Redesigning an antibody Fv against a bacterial VOC domain-containing protein

Our target is a bacterial VOC domain-containing protein: MHKVEHIGIAVKDLASANELFSKLLHTKPYKTETVESEAVSTSFFAVGDTKIELLEATAPDSAIAKFIEKRGEGIHHIA

Our starting binder is an antibody Fv: VH: QVQLQHSGGGLEQPGGSLRISCAASGFTIIDSFMSWVRQAPGKGLQWVSTIKVRSGRTHYADSVRGRFTVSRDTSKNMVYLQMNSLRVEDTALYYCVKWDVYNNFWGQGTLVTVSS VL: DIQMTQSPATLSVSPGETVTLSCRASQSVDDSLAWYRHKAGQAPMILVSGASNRASGAPARFSGSGYGTEFTLTITSLQSEDFAVYYCLQSKGIGFTFGQGTKVEVK

Predicted starting complex, target first:
Amino acid sequence: MHKVEHIGIAVKDLASANELFSKLLHTKPYKTETVESEAVSTSFFAVGDTKIELLEATAPDSAIAKFIEKRGEGIHHIA
Amino acid sequence: QVQLQHSGGGLEQPGGSLRISCAASGFTIIDSFMSWVRQAPGKGLQWVSTIKVRSGRTHYADSVRGRFTVSRDTSKNMVYLQMNSLRVEDTALYYCVKWDVYNNFWGQGTLVTVSS
Amino acid sequence: DIQMTQSPATLSVSPGETVTLSCRASQSVDDSLAWYRHKAGQAPMILVSGASNRASGAPARFSGSGYGTEFTLTITSLQSEDFAVYYCLQSKGIGFTFGQGTKVEVK
Repeated sequence: MHKVEHIGIAVKDLASANELFSKLLHTKPYKTETVESEAVSTSFFAVGDTKIELLEATAPDSAIAKFIEKRGEGIHHIA
Repeated sequence: QVQLQHSGGGLEQPGGSLRISCAASGFTIIDSFMSWVRQAPGKGLQWVSTIKVRSGRTHYADSVRGRFTVSRDTSKNMVYLQMNSLRVEDTALYYCVKWDVYNNFWGQGTLVTVSS
Repeated sequence: DIQMTQSPATLSVSPGETVTLSCRASQSVDDSLAWYRHKAGQAPMILVSGASNRASGAPARFSGSGYGTEFTLTITSLQSEDFAVYYCLQSKGIGFTFGQGTKVEVK
């Protein structure tokens, strides 16, 4: 991997995580979207050339829900 | 062990209102998706509504949208279904359901009867 | 809205037989498909989640398969408690939909 383009972080509650990361990064998310086909709501932060993507499960059997069940909140993927 | 205890069912008139409740024990509901599913006499299972307890995000079947409201009280470990503008076709056994990632748990149901 | 269609509507079989129940979705639900057994007077019992994962507590005689729009539940060596109504449920996204049910009855 030559550079990190984005980091996906699984969170239990997107609204609370947006508030926390807005304070931490001194910026607001530049985009928030819900992707029904993936059962996820996502917020995006720009940090230099890297994107931080916060991911909340919107259905109990989604990939993000499965991740949180096994690992808790945390880094889900890096690209 | 997970237990879901129902209360609040009964008889109402069309156009009336009723609130049914689901008390959870053996787990805290904060990290759960909780649903209501109903079965009318002689009919199959019908999903009614879901709440993601932590965020409060709610979703409803088209047949109840605008009339029913699902809510929760995490301090009491309770989920509620407020049913307004009741219709005869809302007559059913109403189940509270806890959705786990790979499994789910059902209460025994509470009967709601809507008739004139 | 994703419609779930089960077939057959009714199945008359003898104990010990192997049966296959079908569930078809109007659009892809990937593997977000569950199977339930519902005996009168009891809460529904989940048998399979994720199309093919047998649920904890479900007897080994139950197996599910499928992906996308076509799914099957197979019951090997039917037992007396298996004469019941079976439902499939899609859970892709939050707008859940049950099939209309398949009644399995004794011949």

The site spans two target loop segments, Lys12–Asp13 and Thr58–Asp61, strand residues Glu56 and Ala57, and a helical stretch around Lys66 and Glu69. Heavy Phe33, heavy Trp99 and light Phe96 gather around target Pro60, with salt bridges to target Lys12 and Glu56 nearby. Numbering is sequential along each chain. All structures and binding effects here are computed predictions rather than laboratory measurements.

1. The verdict on heavy D31W with R57N is reduced predicted binding. Heavy Trp31 still lies against target Lys12 but loses the aspartate's salt bridge, and heavy Asn57 gives up the bridge to target Glu56. A new bridge from heavy Arg54 to target Asp13 apparently cannot compensate. The start remains our working design until a variant beats it.

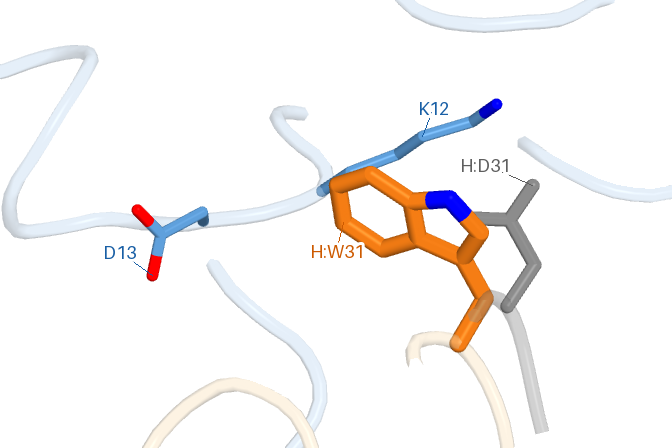
Heavy D31W beside target Lys12 and Asp13, with the old side chain gray, the new one orange and target residues blue. The close-ups each come from a single predicted structure, whose polar contacts are dashed; the text follows the consensus of the predictions, so the two can differ.

2. Heavy R54Y with light S32D and S91L: predicted binding is down. Heavy Tyr54 removes a positive charge beside target Lys12. However, light Asp32 puts a negative charge against target Asp61, and light Leu91 loses the serine's hydrogen bond to it, which probably outweighs that relief.

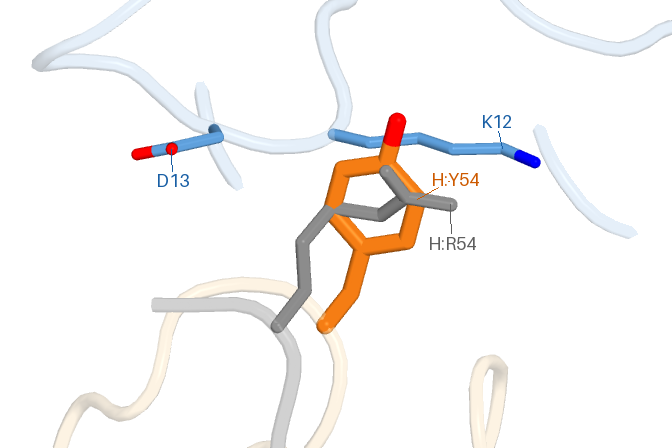
Heavy R54Y with target Lys12 and Asp13.

3. Heavy D31P, V101L and Y102W greatly weaken predicted binding. No reliable pose emerges, so the new contacts are unknown. Proline cannot keep the salt bridge to target Lys12, and the two larger side chains may crowd the target helix, where heavy Val101 normally rests.

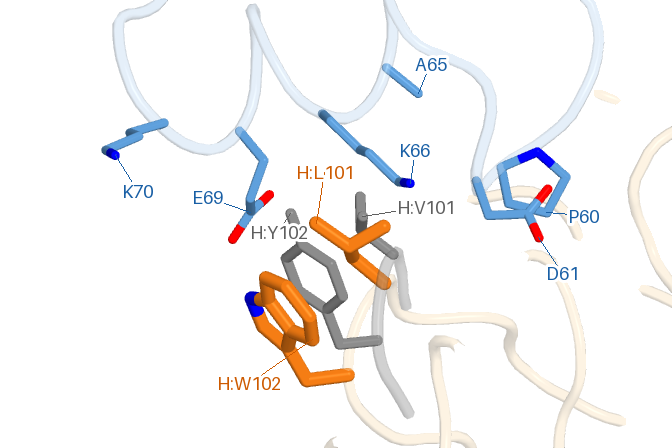
Heavy V101L and Y102W near target Ala65, Lys66, Glu69 and Lys70.

4. Next we assess heavy V101K with light S91P and F96W; this variant is predicted to bind less strongly than the working design. Heavy Lys101 loses the valine's packing on target Ala65 and Glu69 and meets a like charge in target Lys66. Light Pro91 drops the hydrogen bond to target Asp61, while light Trp96 keeps contact with target Pro60.

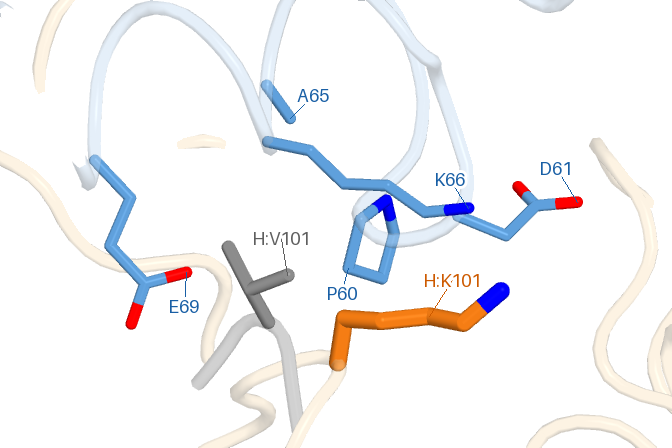
Heavy V101K near target Ala65, Lys66 and Glu69.

5. For heavy F33Y and Y102V with light S91P, the verdict is sharply reduced predicted binding. The antibody cannot be placed with confidence. Heavy Phe33 normally covers target Thr58, Ala59 and Pro60, where an added hydroxyl may fit poorly, but light Pro91 also removes a hydrogen-bonding group.

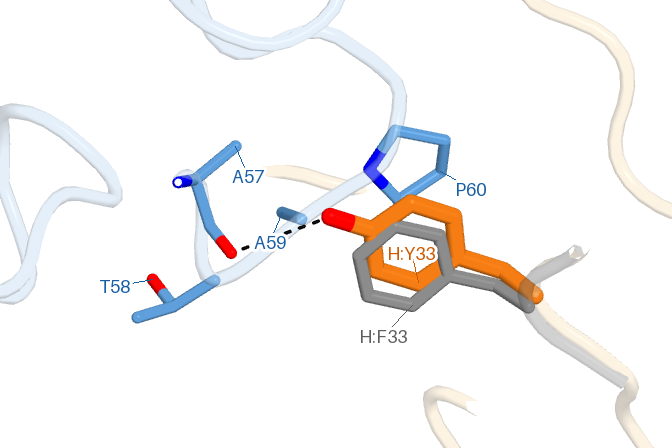
Heavy F33Y with target Ala57 through Pro60.

6. Heavy F33V with light I94V: modelled binding is far down, with no dependable pose. Light Ile94 has no steady target contact to lose, so suspicion falls on heavy Val33, probably too small to cover the target loop as the ring does.

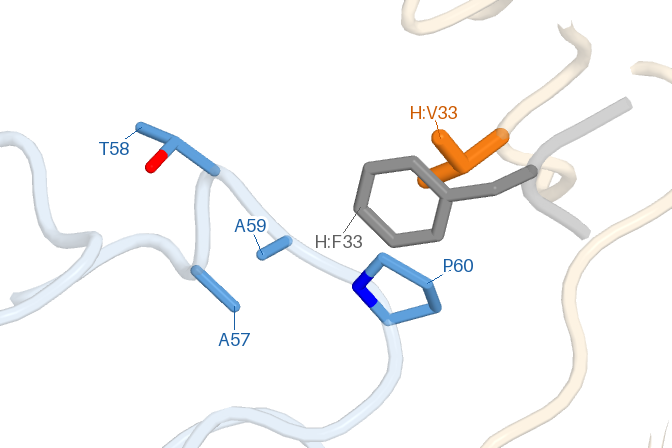
Heavy F33V beside target Ala57 through Pro60.

7. Heavy F33H and R54T with light S91T weaken predicted binding. Heavy His33 keeps target Ala59 and Pro60 but loses Thr58, and heavy Thr54 keeps target Lys12 but loses Asp13. Light Thr91 preserves the hydrogen bond to target Asp61, and heavy Ser55 gains one to target Glu56, so thinner packing is the likely cost.

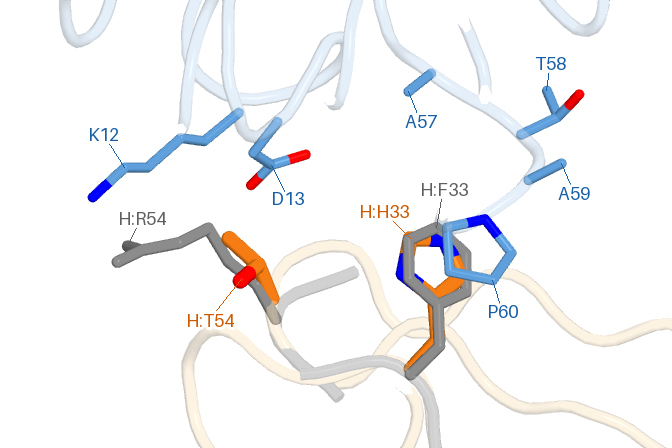
Heavy F33H and R54T with target Lys12, Asp13 and Ala57 through Pro60.

8. We turn to light S32I with F96H; the variant is expected to bind about as strongly as the working design. Light Ile32 rests on target Asp61, which the serine only grazes, while light His96 loses contact with target Pro60. Gain and loss may cancel, and neither change is kept.

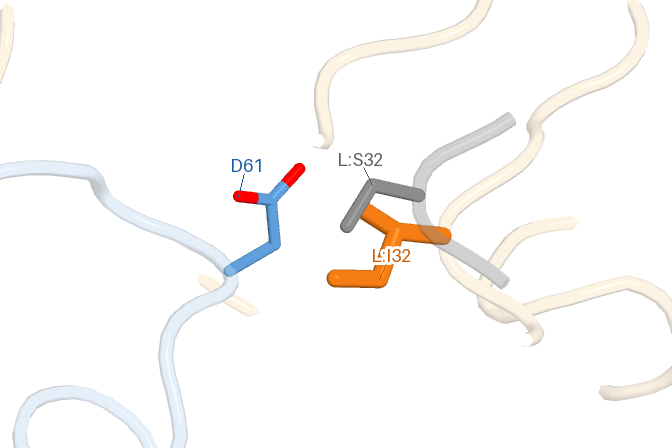
Light S32I beside target Asp61.

9. The verdict on heavy F33M, K52W and D100Y is much weaker predicted binding, without a trustworthy pose. Heavy Lys52 normally forms a salt bridge with target Glu56 and hydrogen bonds to the target backbone at Lys12 and Ala57. Tryptophan is unlikely to replace that network, though the other changes may share the blame.

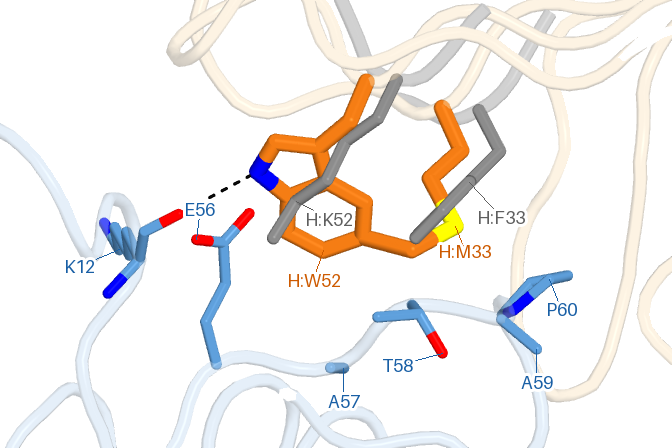
Heavy F33M and K52W with target Lys12 and Glu56 through Pro60.

10. Heavy R54K and S55L with light S91D: computed binding falls steeply, and the pose is uncertain. Light Asp91 would replace a hydrogen bond to target Asp61 with a like charge. Heavy Leu55 would add greasy bulk near target Asp13 and Glu56. Either could contribute.

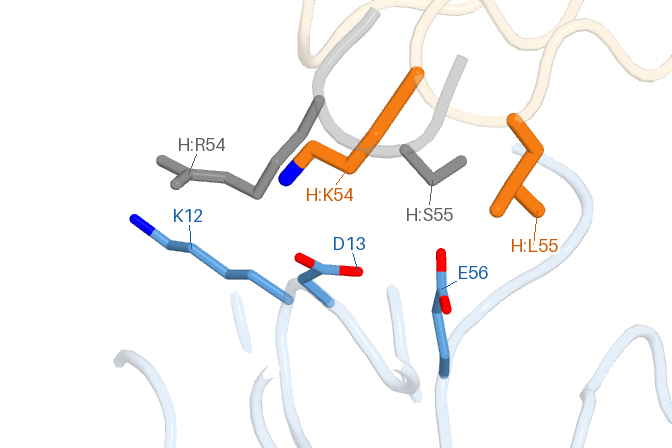
Heavy R54K and S55L near target Lys12, Asp13 and Glu56.

11. Heavy F33V with light S91I severely weakens predicted binding. We have no firm pose to inspect, but the pair removes both a ring lying on target Pro60 and a hydroxyl bonded to target Asp61, plausibly loosening two holds on one loop.

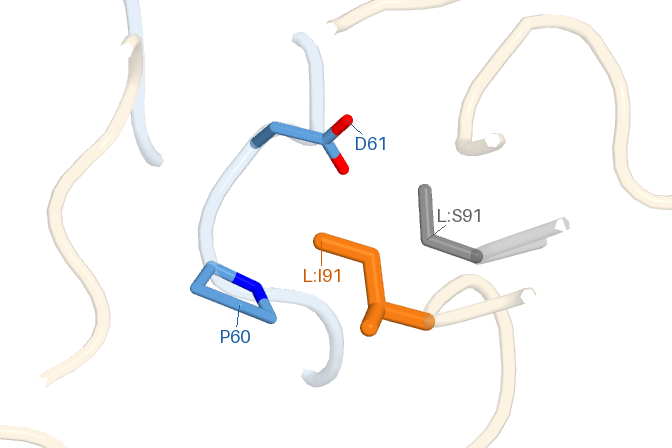
Light S91I beside target Pro60 and Asp61.

12. Now we assess heavy S55H and R57S with light I94D; the variant is predicted to bind far less strongly. Heavy Ser57 cannot supply the arginine's salt bridge to target Glu56. The other two positions start with little or no contact, and without a reliable pose their role stays unclear.

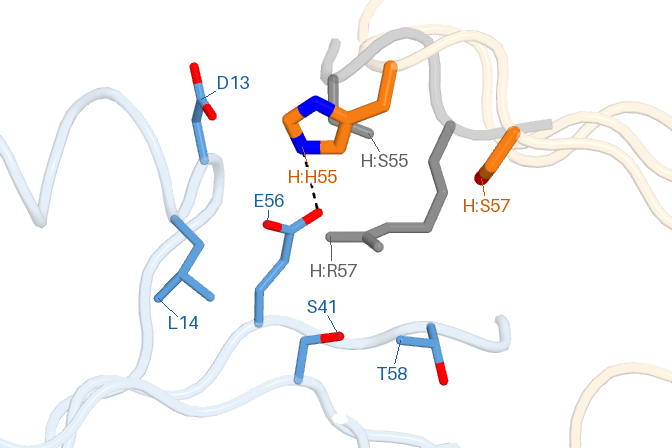
Heavy R57S and S55H near target Asp13, Ser41, Glu56 and Thr58.

13. For heavy R54W, D100H and Y102K, the verdict is reduced modelled binding. Heavy Trp54 still contacts target Lys12 and Asp13, heavy His100 gains a hydrogen bond to target Glu69, and heavy Lys102 makes no lasting contact. Target Asp61 switches its hydrogen bond from light Ser91 to the light Gly93 backbone. Lost packing on target Glu56 and Ala65 may explain the decline.

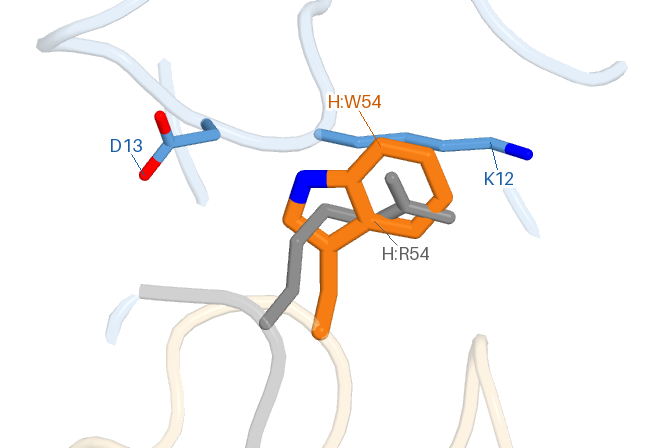
Heavy R54W with target Lys12 and Asp13.

14. Light G93L with F96Y: predicted binding is up. Light Leu93 just brushes target Ser37, where glycine offers no steady contact. Light Tyr96 only skims target Ala59 and Pro60, whereas the phenylalanine packs against that proline. These contacts do not explain the gain. Both changes enter the working design.

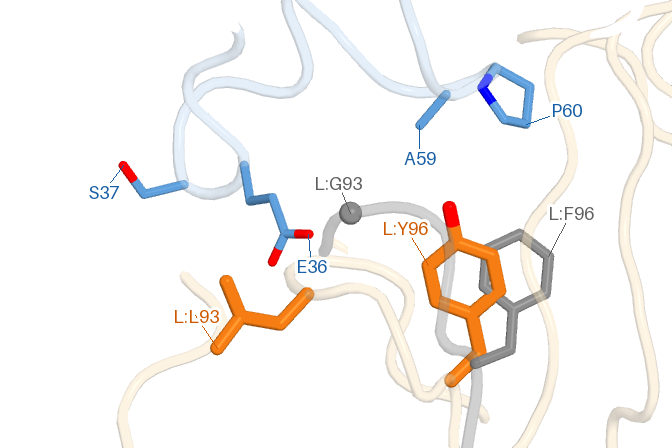
Light F96Y and G93L near target Glu36, Ser37, Ala59 and Pro60.

15. Heavy F33L with Y102M greatly weakens predicted binding and leaves the pose unresolved. In the working design, heavy Phe33 covers target Thr58 through Pro60, and heavy Tyr102 now leans on target Glu69. Non-aromatic replacements may match those surfaces less well, but we cannot separate their effects.

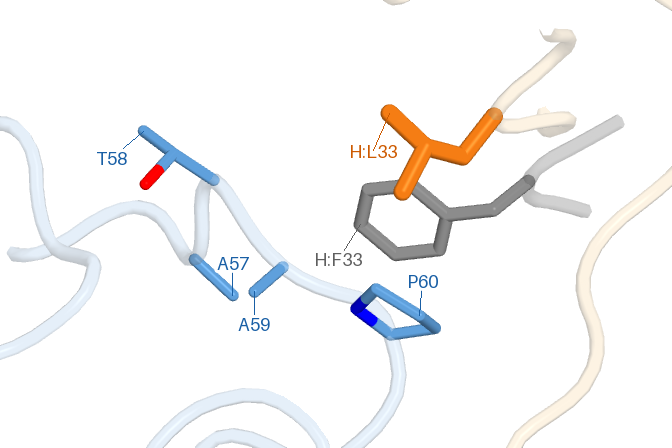
Heavy F33L with target Ala57 through Pro60.

16. Consider heavy F33W, R57I and D100K; this variant is predicted to bind more strongly than the working design. Heavy Trp33 extends the ring's coverage to target Ala57. Heavy Lys100, replacing an aspartate that hardly meets the target, lies against target Glu69, where its charge should suit, although no salt bridge appears. Heavy Ile57 keeps contact with target Thr58 but surrenders the arginine's bonds to target Ser41 and Glu56. Heavy His59 gains a hydrogen bond to the target Thr58 backbone, and light Tyr96 settles on target Pro60 and takes over from light Ser91 in bonding to target Asp61. These gains seem to outweigh the losses, which include some packing on target Glu56 and Ala65. All three changes are kept.

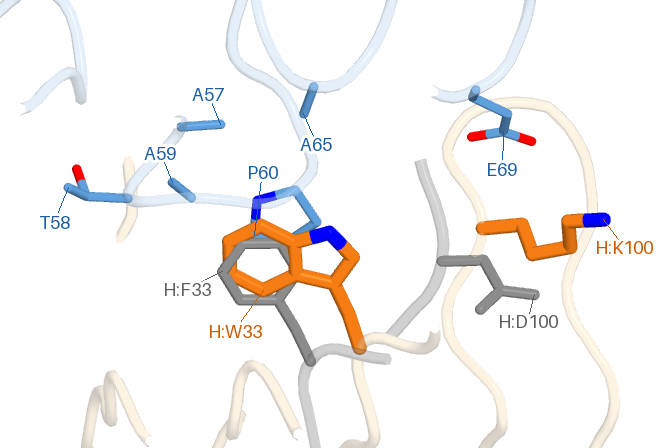
Heavy F33W and D100K with target Ala57 through Pro60, Ala65 and Glu69.

17. The verdict on heavy W33F and Y102G with light L93G is reduced predicted binding. Heavy Phe33 reaches the same target residues as tryptophan, so reach alone does not explain it. Heavy Gly102 loses faint contacts with the target helix, and light Gly93 only grazes the target. Light Tyr96, though unchanged, lets go of target Asp61, suggesting an indirect cost.

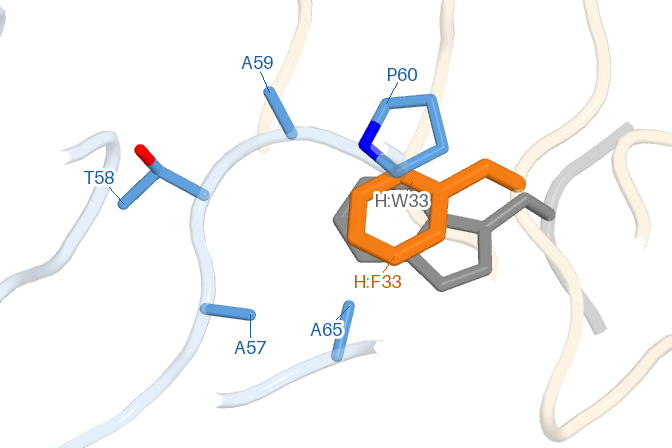
Heavy W33F beside target Ala57 through Pro60 and Ala65.

18. Heavy S55M with light L93V and Y96K: computed binding is far down. Heavy Met55 trades a hydrogen bond to target Glu56 for packing, and light Val93 loses a faint contact. Light Lys96 forms a salt bridge with target Asp61 but lacks the ring's packing there and on target Pro60. Heavy Asp31 and Lys52 also lose their bonds to target Lys12, and new polar contacts elsewhere apparently cannot make up the difference.

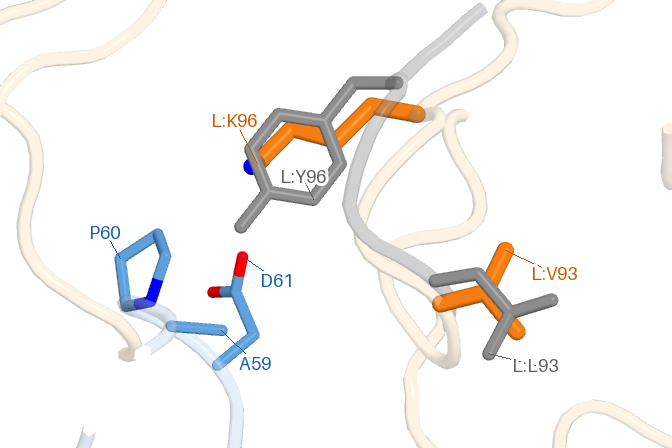
Light Y96K and L93V near target Ala59, Pro60 and Asp61.

The best design overall is variant 16, carrying heavy F33W, R57I and D100K with light G93L and F96Y. It has a confidently modelled interface and is predicted to bind far better than the start: VH: QVQLQHSGGGLEQPGGSLRISCAASGFTIIDSWMSWVRQAPGKGLQWVSTIKVRSGITHYADSVRGRFTVSRDTSKNMVYLQMNSLRVEDTALYYCVKWKVYNNFWGQGTLVTVSS VL: DIQMTQSPATLSVSPGETVTLSCRASQSVDDSLAWYRHKAGQAPMILVSGASNRASGAPARFSGSGYGTEFTLTITSLQSEDFAVYYCLQSKLIGYTFGQGTKVEVK

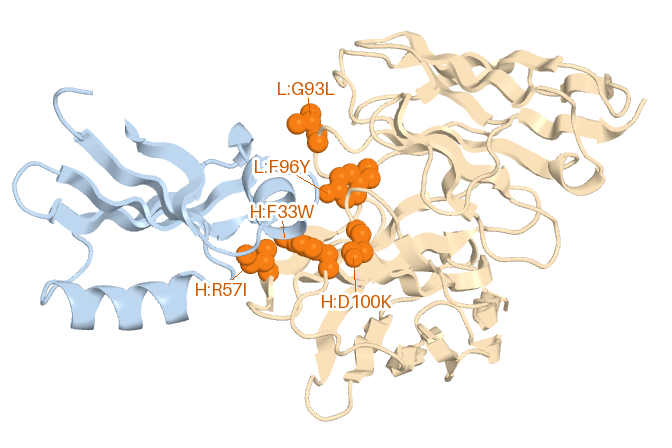
The whole final complex, with the target pale blue, the binder pale orange and side chains that differ from the start as orange spheres.

So what does this target want? The predictions favor aromatic rings around its Pro60: tryptophans at heavy 33 and 99, and a tyrosine at light 96 that also hydrogen-bonds to target Asp61. Beside that core they favor polar partners, with heavy Asp31 facing target Lys12, and heavy Lys52 and Ser55 facing target Glu56. Heavy Ile57 and His59 hold target Thr58, while heavy Lys100 and the compact Val101 meet the target helix. Leucine at light 93 accompanies the better designs, though it makes little contact.

The predictions disfavor variants with non-aromatic residues at heavy 33, new like charges near target Asp61 or Lys66, or a lost salt bridge to target Lys12. A ring alone is no guarantee, since the variants with histidine or tyrosine at heavy 33 also fall behind. Because every variant combines changes, each of these preferences remains an inference.